# Nanobody design against a MarR family regulator

A tryptophan, with its broad aromatic ring, stands out in the site considered here, a patch of helices and loops on a MarR family transcriptional regulator from the TACK group. The binder is a nanobody (VHH). All structures and binding effects below are predictions, with no measurements behind them.

Target sequence: MNTLPPRHPLEQALKTYQHIRVVKTLAEHGKPATKYALAKFTGLSLQRLDKILRELITQRWVNRHSTTPPKYSLNKDNQMLGKFLTFLSEANYLTMGEWVEDRGVG

Starting nanobody: QVQLQESGGGLVQAGGSLRLSCAASGTDFEFVSMGWYRQAPGKERELVAGITNRGRTDYADSVKSRFTISRDNAKNTVYLQMNSLKPEDTAVYYCAARTVFDLGKPYWGQGTQVTVSS

Co-folded model of the target and the binder:
Amino acid sequence: MNTLPPRHPLEQALKTYQHIRVVKTLAEHGKPATKYALAKFTGLSLQRLDKILRELITQRWVNRHSTTPPKYSLNKDNQMLGKFLTFLSEANYLTMGEWVEDRGVG
Amino acid sequence: QVQLQESGGGLVQAGGSLRLSCAASGTDFEFVSMGWYRQAPGKERELVAGITNRGRTDYADSVKSRFTISRDNAKNTVYLQMNSLKPEDTAVYYCAARTVFDLGKPYWGQGTQVTVSS
Repeated sequence: MNTLPPRHPLEQALKTYQHIRVVKTLAEHGKPATKYALAKFTGLSLQRLDKILRELITQRWVNRHSTTPPKYSLNKDNQMLGKFLTFLSEANYLTMGEWVEDRGVG
Repeated sequence: QVQLQESGGGLVQAGGSLRLSCAASGTDFEFVSMGWYRQAPGKERELVAGITNRGRTDYADSVKSRFTISRDNAKNTVYLQMNSLKPEDTAVYYCAARTVFDLGKPYWGQGTQVTVSS
């Protein structure tokens, strides 16, 4: 077999582990984030992050907001992204599954 | 965006029971995790119980075995069944919600008063 099938949109959104890391960071951040904040949180270069964000936007996983500088957030209307984030939560990859740790208990 | 409506609070004698309800709208409930918080006068708000969008539950130690959180996805509603109530459970109870898309920002209801008399 010398020919690969065309890439599925899911393969474009999850192309590398860094794509997953950006998605995780956006979910946990709690508000739209600049790419500079994302670079700080992910440890990615701005150049690499630009490429990942463009790819996630093309797949409608990420929204770009026209602020100065631009901010990015997850597309809450994307059903497949929501199911993927639910899976990540069940895998203990996201912080949200730890309700007790983030809570004030007297 | 996400809107929460609490109900079911009131006055009850110690040892009694109440059931709080919180209806969520403005988002797909499949992706919503919810919790109940309470705040007594002069005290900080504290978590009482939480339930993830997949139904996994968590409880504060002070309410374990007495309180049960549950969800009804058909009604977009979360319940807090409060049994064996004590005067120290007296507080304003707040419903809170988070979506998997935005874990760092909870949405809050307006609160419902629970008063437990001795």

Numbering runs sequentially along each chain, without an antibody scheme. Each candidate adds nanobody mutations to the reference, the best design so far.

## 1. Positions 33, 54 and 101

The first candidate combines S to N at position 33, R to G at 54 and F to L at 101, and is predicted to be very harmful. In the reference, S33 touches target W99, R54 forms a salt bridge with target E90, and CDR3's F101 lies against target N75, K76, L81, G82 and L85. Losing both a charge pair and a ring may be too much, but the candidate has no reliable pose to inspect.

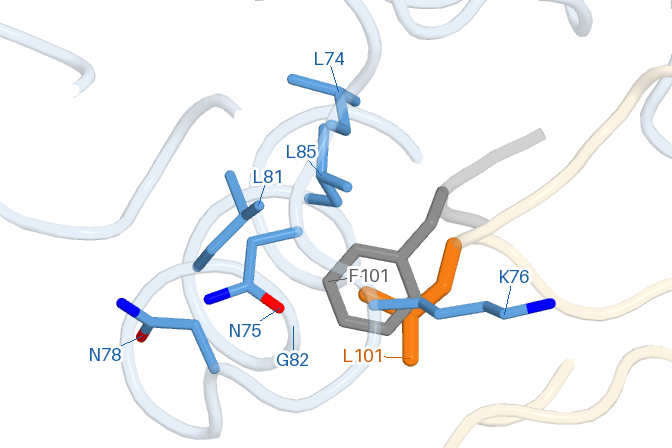
F to L at position 101 near target K76, L81 and L85, with the old side chain gray, the new one orange and target residues blue. Only one of the repeated predictions is pictured each time, with dashes for its possible hydrogen bonds; a bond that most other predictions lack is treated as absent in the text.

## 2. Positions 31, 33 and 105

Changing F to I at position 31, S to P at 33 and K to T at 105 is predicted to be harmful. CDR1's F31 covers target Q79, G82 and K83, whereas isoleucine finds no lasting contact. P33 reaches target M96 and T105 bonds to the backbone of target G30. However, the pose shifts, and CDR1 loses its hydrogen bond to target Q79 and its salt bridge to target K83.

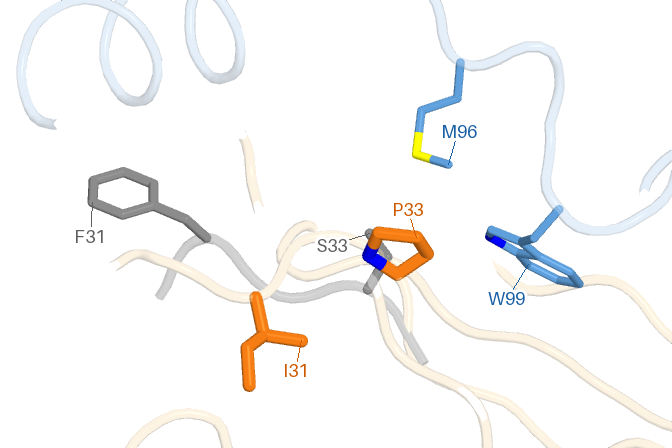
F to I at position 31 and S to P at 33, with target M96 and W99 and the old binder overlaid on the new pose.

## 3. Positions 53 and 104

N to D at position 53 with G to Y at 104 is also predicted to be harmful. CDR2's N53 hydrogen-bonds to target T86, which aspartate only grazes. Tyrosine replaces a glycine lying close to target A27, E28 and G30, and its backbone bonds to target G97 in a shifted pose. The added bulk may displace CDR3.

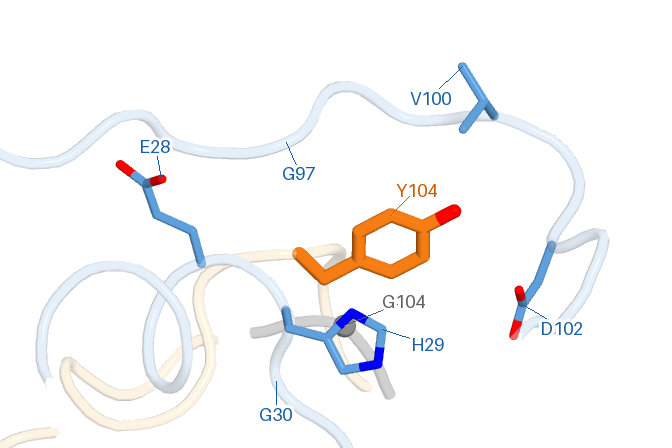
G to Y at position 104, with target E28, G30 and G97.

## 4. Positions 33 and 105

S to N at position 33 and K to N at 105 are together predicted to be helpful, and become part of the reference. N33 keeps the contact with target W99. N105 settles against target G30 and K31, where lysine hardly touched, and nanobody D102 gains a salt bridge to target K76. Removing a positive charge near two target lysines plausibly eases the approach.

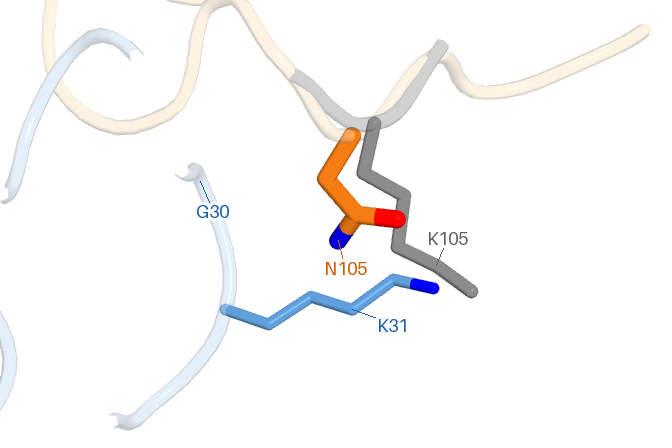
K to N at position 105, beside target G30 and K31.

## 5. Positions 52 and 104

This candidate pairs T to G at position 52 with G to D at 104, and is predicted to be strongly harmful. In the reference, T52 rests on target M96 and G104 makes a backbone hydrogen bond with target E28. Glycine gives up the packing, and aspartate could be repelled by that glutamate, though no dependable pose emerges to test either idea.

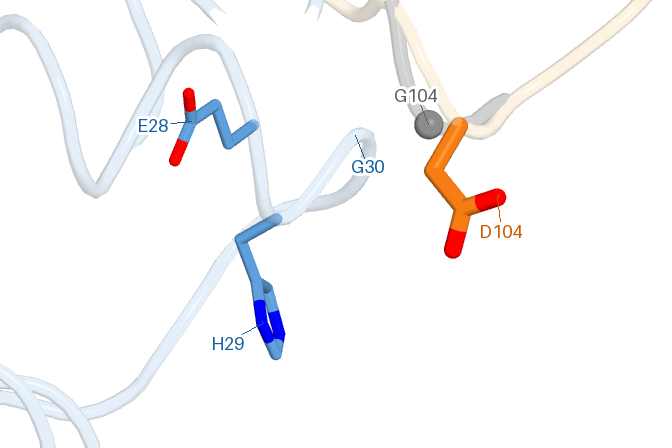
G to D at position 104, with target E28, H29 and G30.

## 6. Positions 28 and 100

With D to S at position 28 and V to W at 100, the predicted effect is harmful. Serine drops CDR1's hydrogen bond to target Q79. Valine touches target L85, while tryptophan also reaches T86, S89, L94 and M96. The lost bond or strain from the large ring may outweigh this wider coverage.

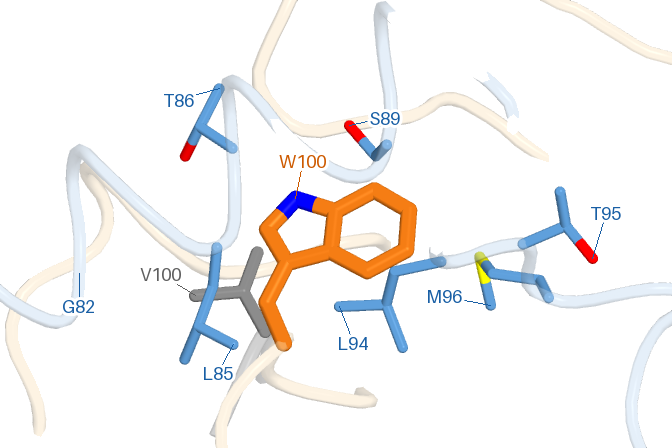
V to W at position 100, among target L85, T86, L94 and M96.

## 7. Positions 54 and 102

R to V at position 54 plus D to E at 102 is predicted to be helpful, and both are carried forward. Valine still touches target E90 but leaves T86. Glutamate preserves the salt bridge to target K76, and neighboring nanobody L103 regains a contact with target M96. The longer acid may let CDR3 sit more comfortably, but the contacts change too little to explain the gain clearly.

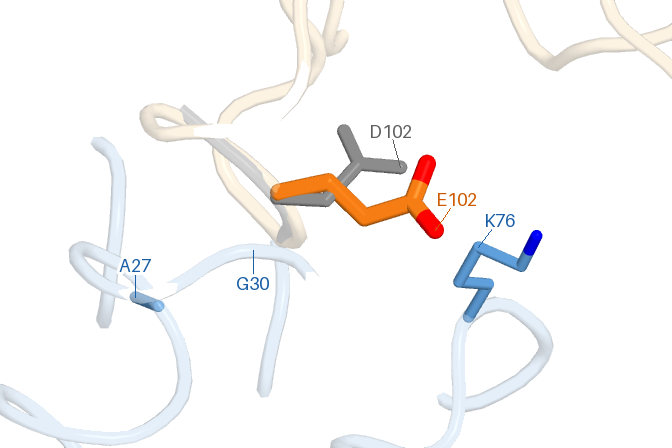
D to E at position 102, with target A27, G30 and K76.

## 8. Positions 50, 98 and 101

Together, G to L at position 50, R to I at 98 and F to Y at 101 are predicted to be helpful, giving a new reference. L50 packs against target M96 and V100, where glycine offered no side chain. I98 trades a salt bridge to target D102 for contact with the same methionine, whose nonpolar side chain suits such neighbors.

Y101 keeps the ring's contacts, adds target L74 and hydrogen-bonds to the backbone of target N78 and G82. Its hydroxyl probably satisfies polar groups that phenylalanine cannot. The three contributions cannot be separated.

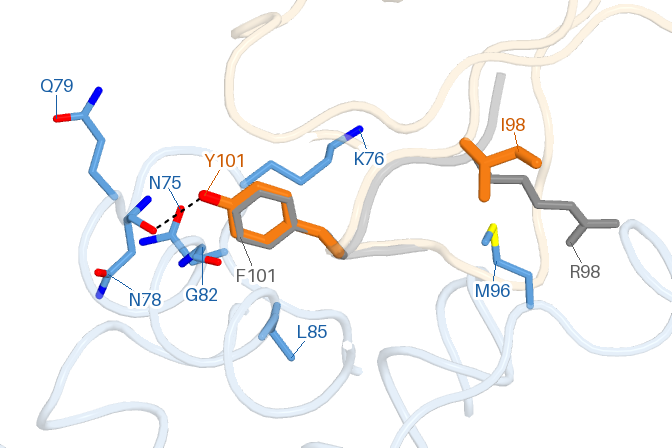
F to Y at position 101 and R to I at 98, with target N78, G82, L85 and M96.

## 9. Positions 101, 104 and 106

Y to F at position 101, G to T at 104 and P to A at 106 are predicted to be harmful as a set. F101 loses both hydrogen bonds and the contact with target L74. T104 bonds to the backbone of target E28 and H29, replacing glycine's single backbone link, while A106 gives up proline's contact with target W99.

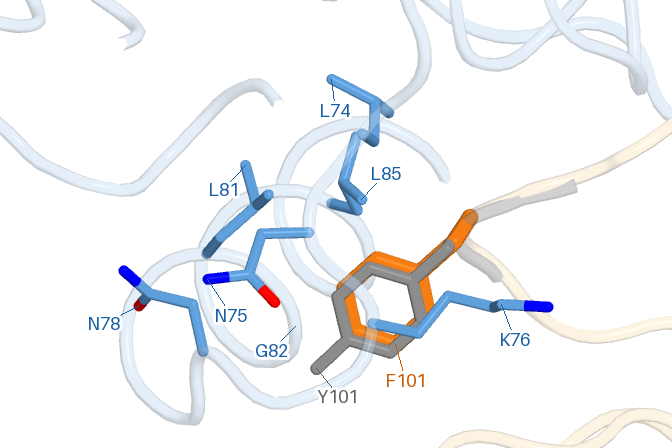
Y to F at position 101, with target L74, N78 and G82.

## 10. Positions 33 and 101

Combining N to S at position 33 with Y to F at 101 is likewise predicted to be harmful. Serine only brushes target M96, on which asparagine now rests. The hydrogen bonds at 101 vanish again, and nanobody V100 loses touch with target G82, suggesting that the hydroxyl helps seat the loop.

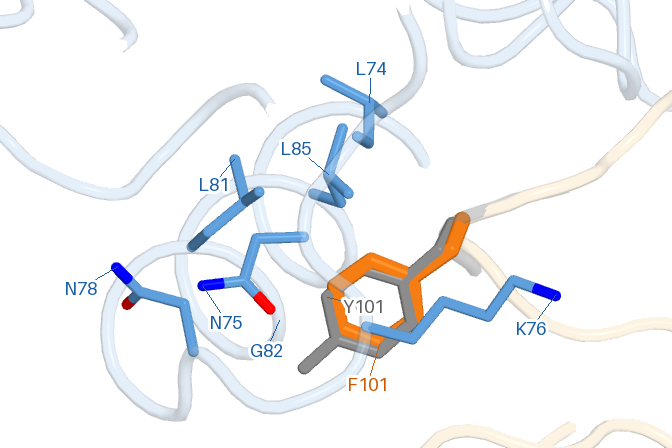
Y to F at position 101, among target N78, G82 and L85.

## 11. Positions 58 and 106

D to N at position 58 with P to A at 106 is predicted to be harmless, with no clear gain, so the reference stands. D58 only grazes target V100, and neither new residue holds a contact. Proline's packing on target W99 thus seems dispensable, which points to positions 101 or 104 in candidate 9.

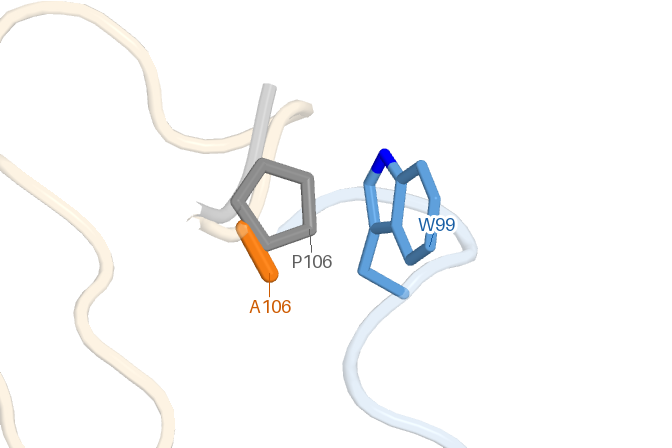
P to A at position 106, near target W99.

## 12. Positions 30 and 31

The prediction for E to D at position 30 and F to Q at 31 is strongly harmful. The shorter acid loses the salt bridge to target K83. Glutamine hydrogen-bonds to target Q79 but no longer covers G82 and K83. A helix glycine leaves a flat patch that probably suits a ring better.

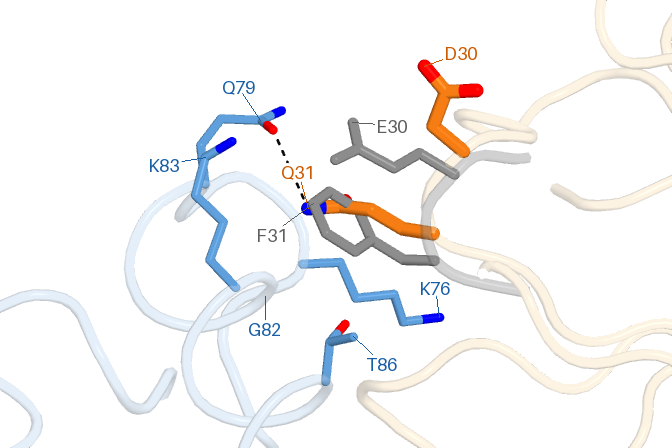
F to Q at position 31 and E to D at 30, with target Q79, G82 and K83.

## 13. Positions 98, 101 and 105

I to L at position 98, Y to F at 101 and N to T at 105 make a candidate predicted to be harmful. L98 keeps target M96 and adds W99, while T105 bonds to the backbone of target G30 but leaves K31. F101 again lacks tyrosine's hydrogen bonds, a recurring suspect, although it never changes alone.

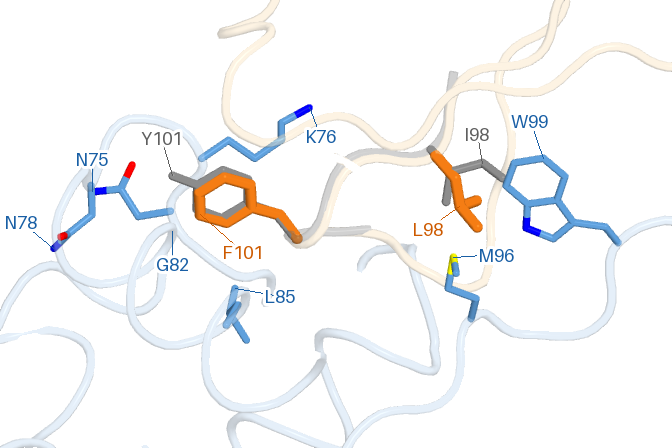
Y to F at position 101 and I to L at 98, with target N78, G82, M96 and W99.

## 14. Positions 33 and 105

N to S at position 33 and N to K at 105, reversing candidate 4, are predicted to be harmful. Serine weakens the contact with target M96. Lysine keeps target G30 but loses K31, possibly through charge repulsion. The comparison again supports the asparagine pair without showing which matters more.

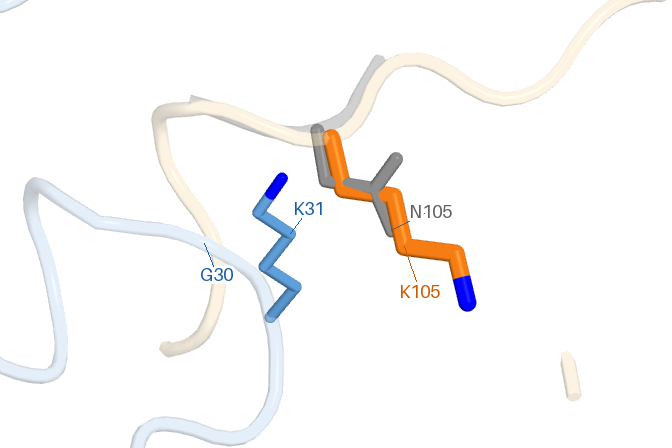
N to K at position 105, beside target G30 and K31.

## 15. Positions 101 and 107

Y to I at position 101 alongside Y to F at 107 is predicted to be very harmful. Isoleucine loses both hydrogen bonds and the packing on target N75 and L81. Since Y107 only skims target K76, the missing ring and hydroxyl at 101 are the likelier cause.

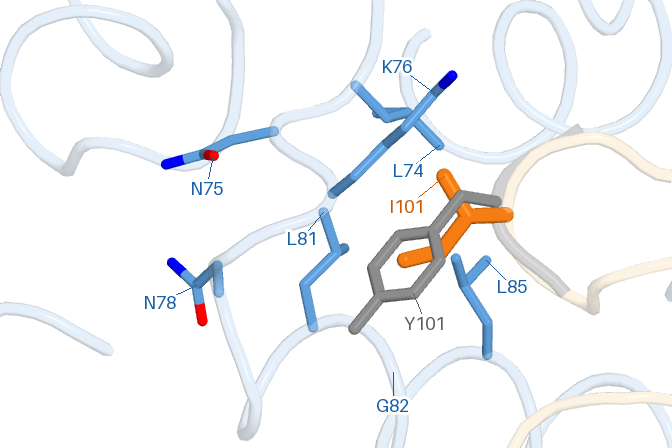
Y to I at position 101, with target N75, N78, L81 and G82.

## 16. Positions 33 and 103

N to A at position 33 and L to F at 103 are predicted to be strongly harmful. Phenylalanine retains leucine's backbone bond to target A27 and packing on E28, L94 and M96, and adds T95 and W99. Yet A33 scarcely reaches target M96, and nanobody I98 loses it. Crowding is possible, but the contacts do not fully explain so large a drop.

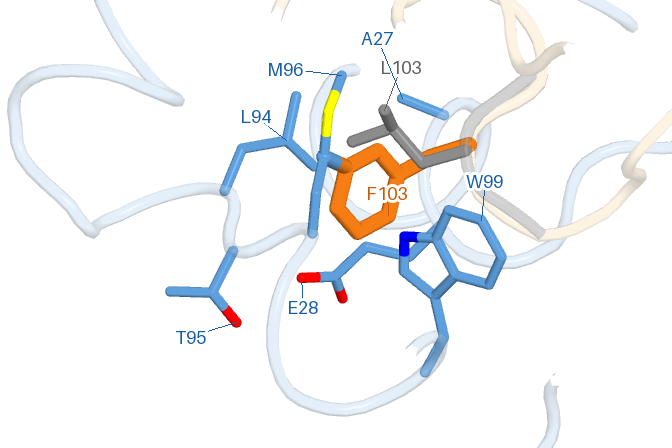
L to F at position 103, with target A27, L94, M96 and W99.

## What the target favors

Candidate 8 is the best overall, with a confidently modelled interface and far better predicted binding than the start. It carries the mutations of candidates 4, 7 and 8.

Final nanobody: QVQLQESGGGLVQAGGSLRLSCAASGTDFEFVNMGWYRQAPGKERELVALITNVGRTDYADSVKSRFTISRDNAKNTVYLQMNSLKPEDTAVYYCAAITVYELGNPYWGQGTQVTVSS

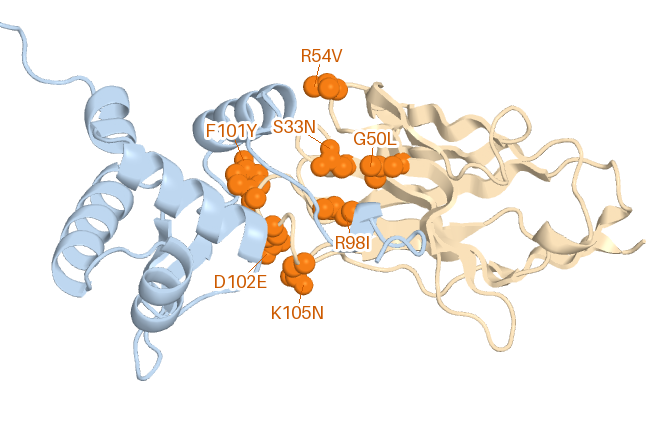
The final complex, with the target pale blue, the nanobody pale orange and side chains that differ from the start as orange spheres.

The predictions favor tyrosine at nanobody position 101, packing on target L81 and L85 and bonding to the backbone of N78 and G82. They also favor aliphatic side chains at 50, 98 and 103 around target M96, and asparagines at 33 and 105. In CDR1, a ring at 31 covers target G82, flanked by D28 bonding to target Q79 and E30 pairing with target K83. Nanobody E102 pairs with target K76, and N53 bonds to target T86.

Always in combination with other mutations, the predictions disfavor losing the rings at 31 or 101, shortening the acid at 30, replacing glycine at 104, restoring lysine at 105, or placing large aromatics at 100 or 103, even when those touch more of the target.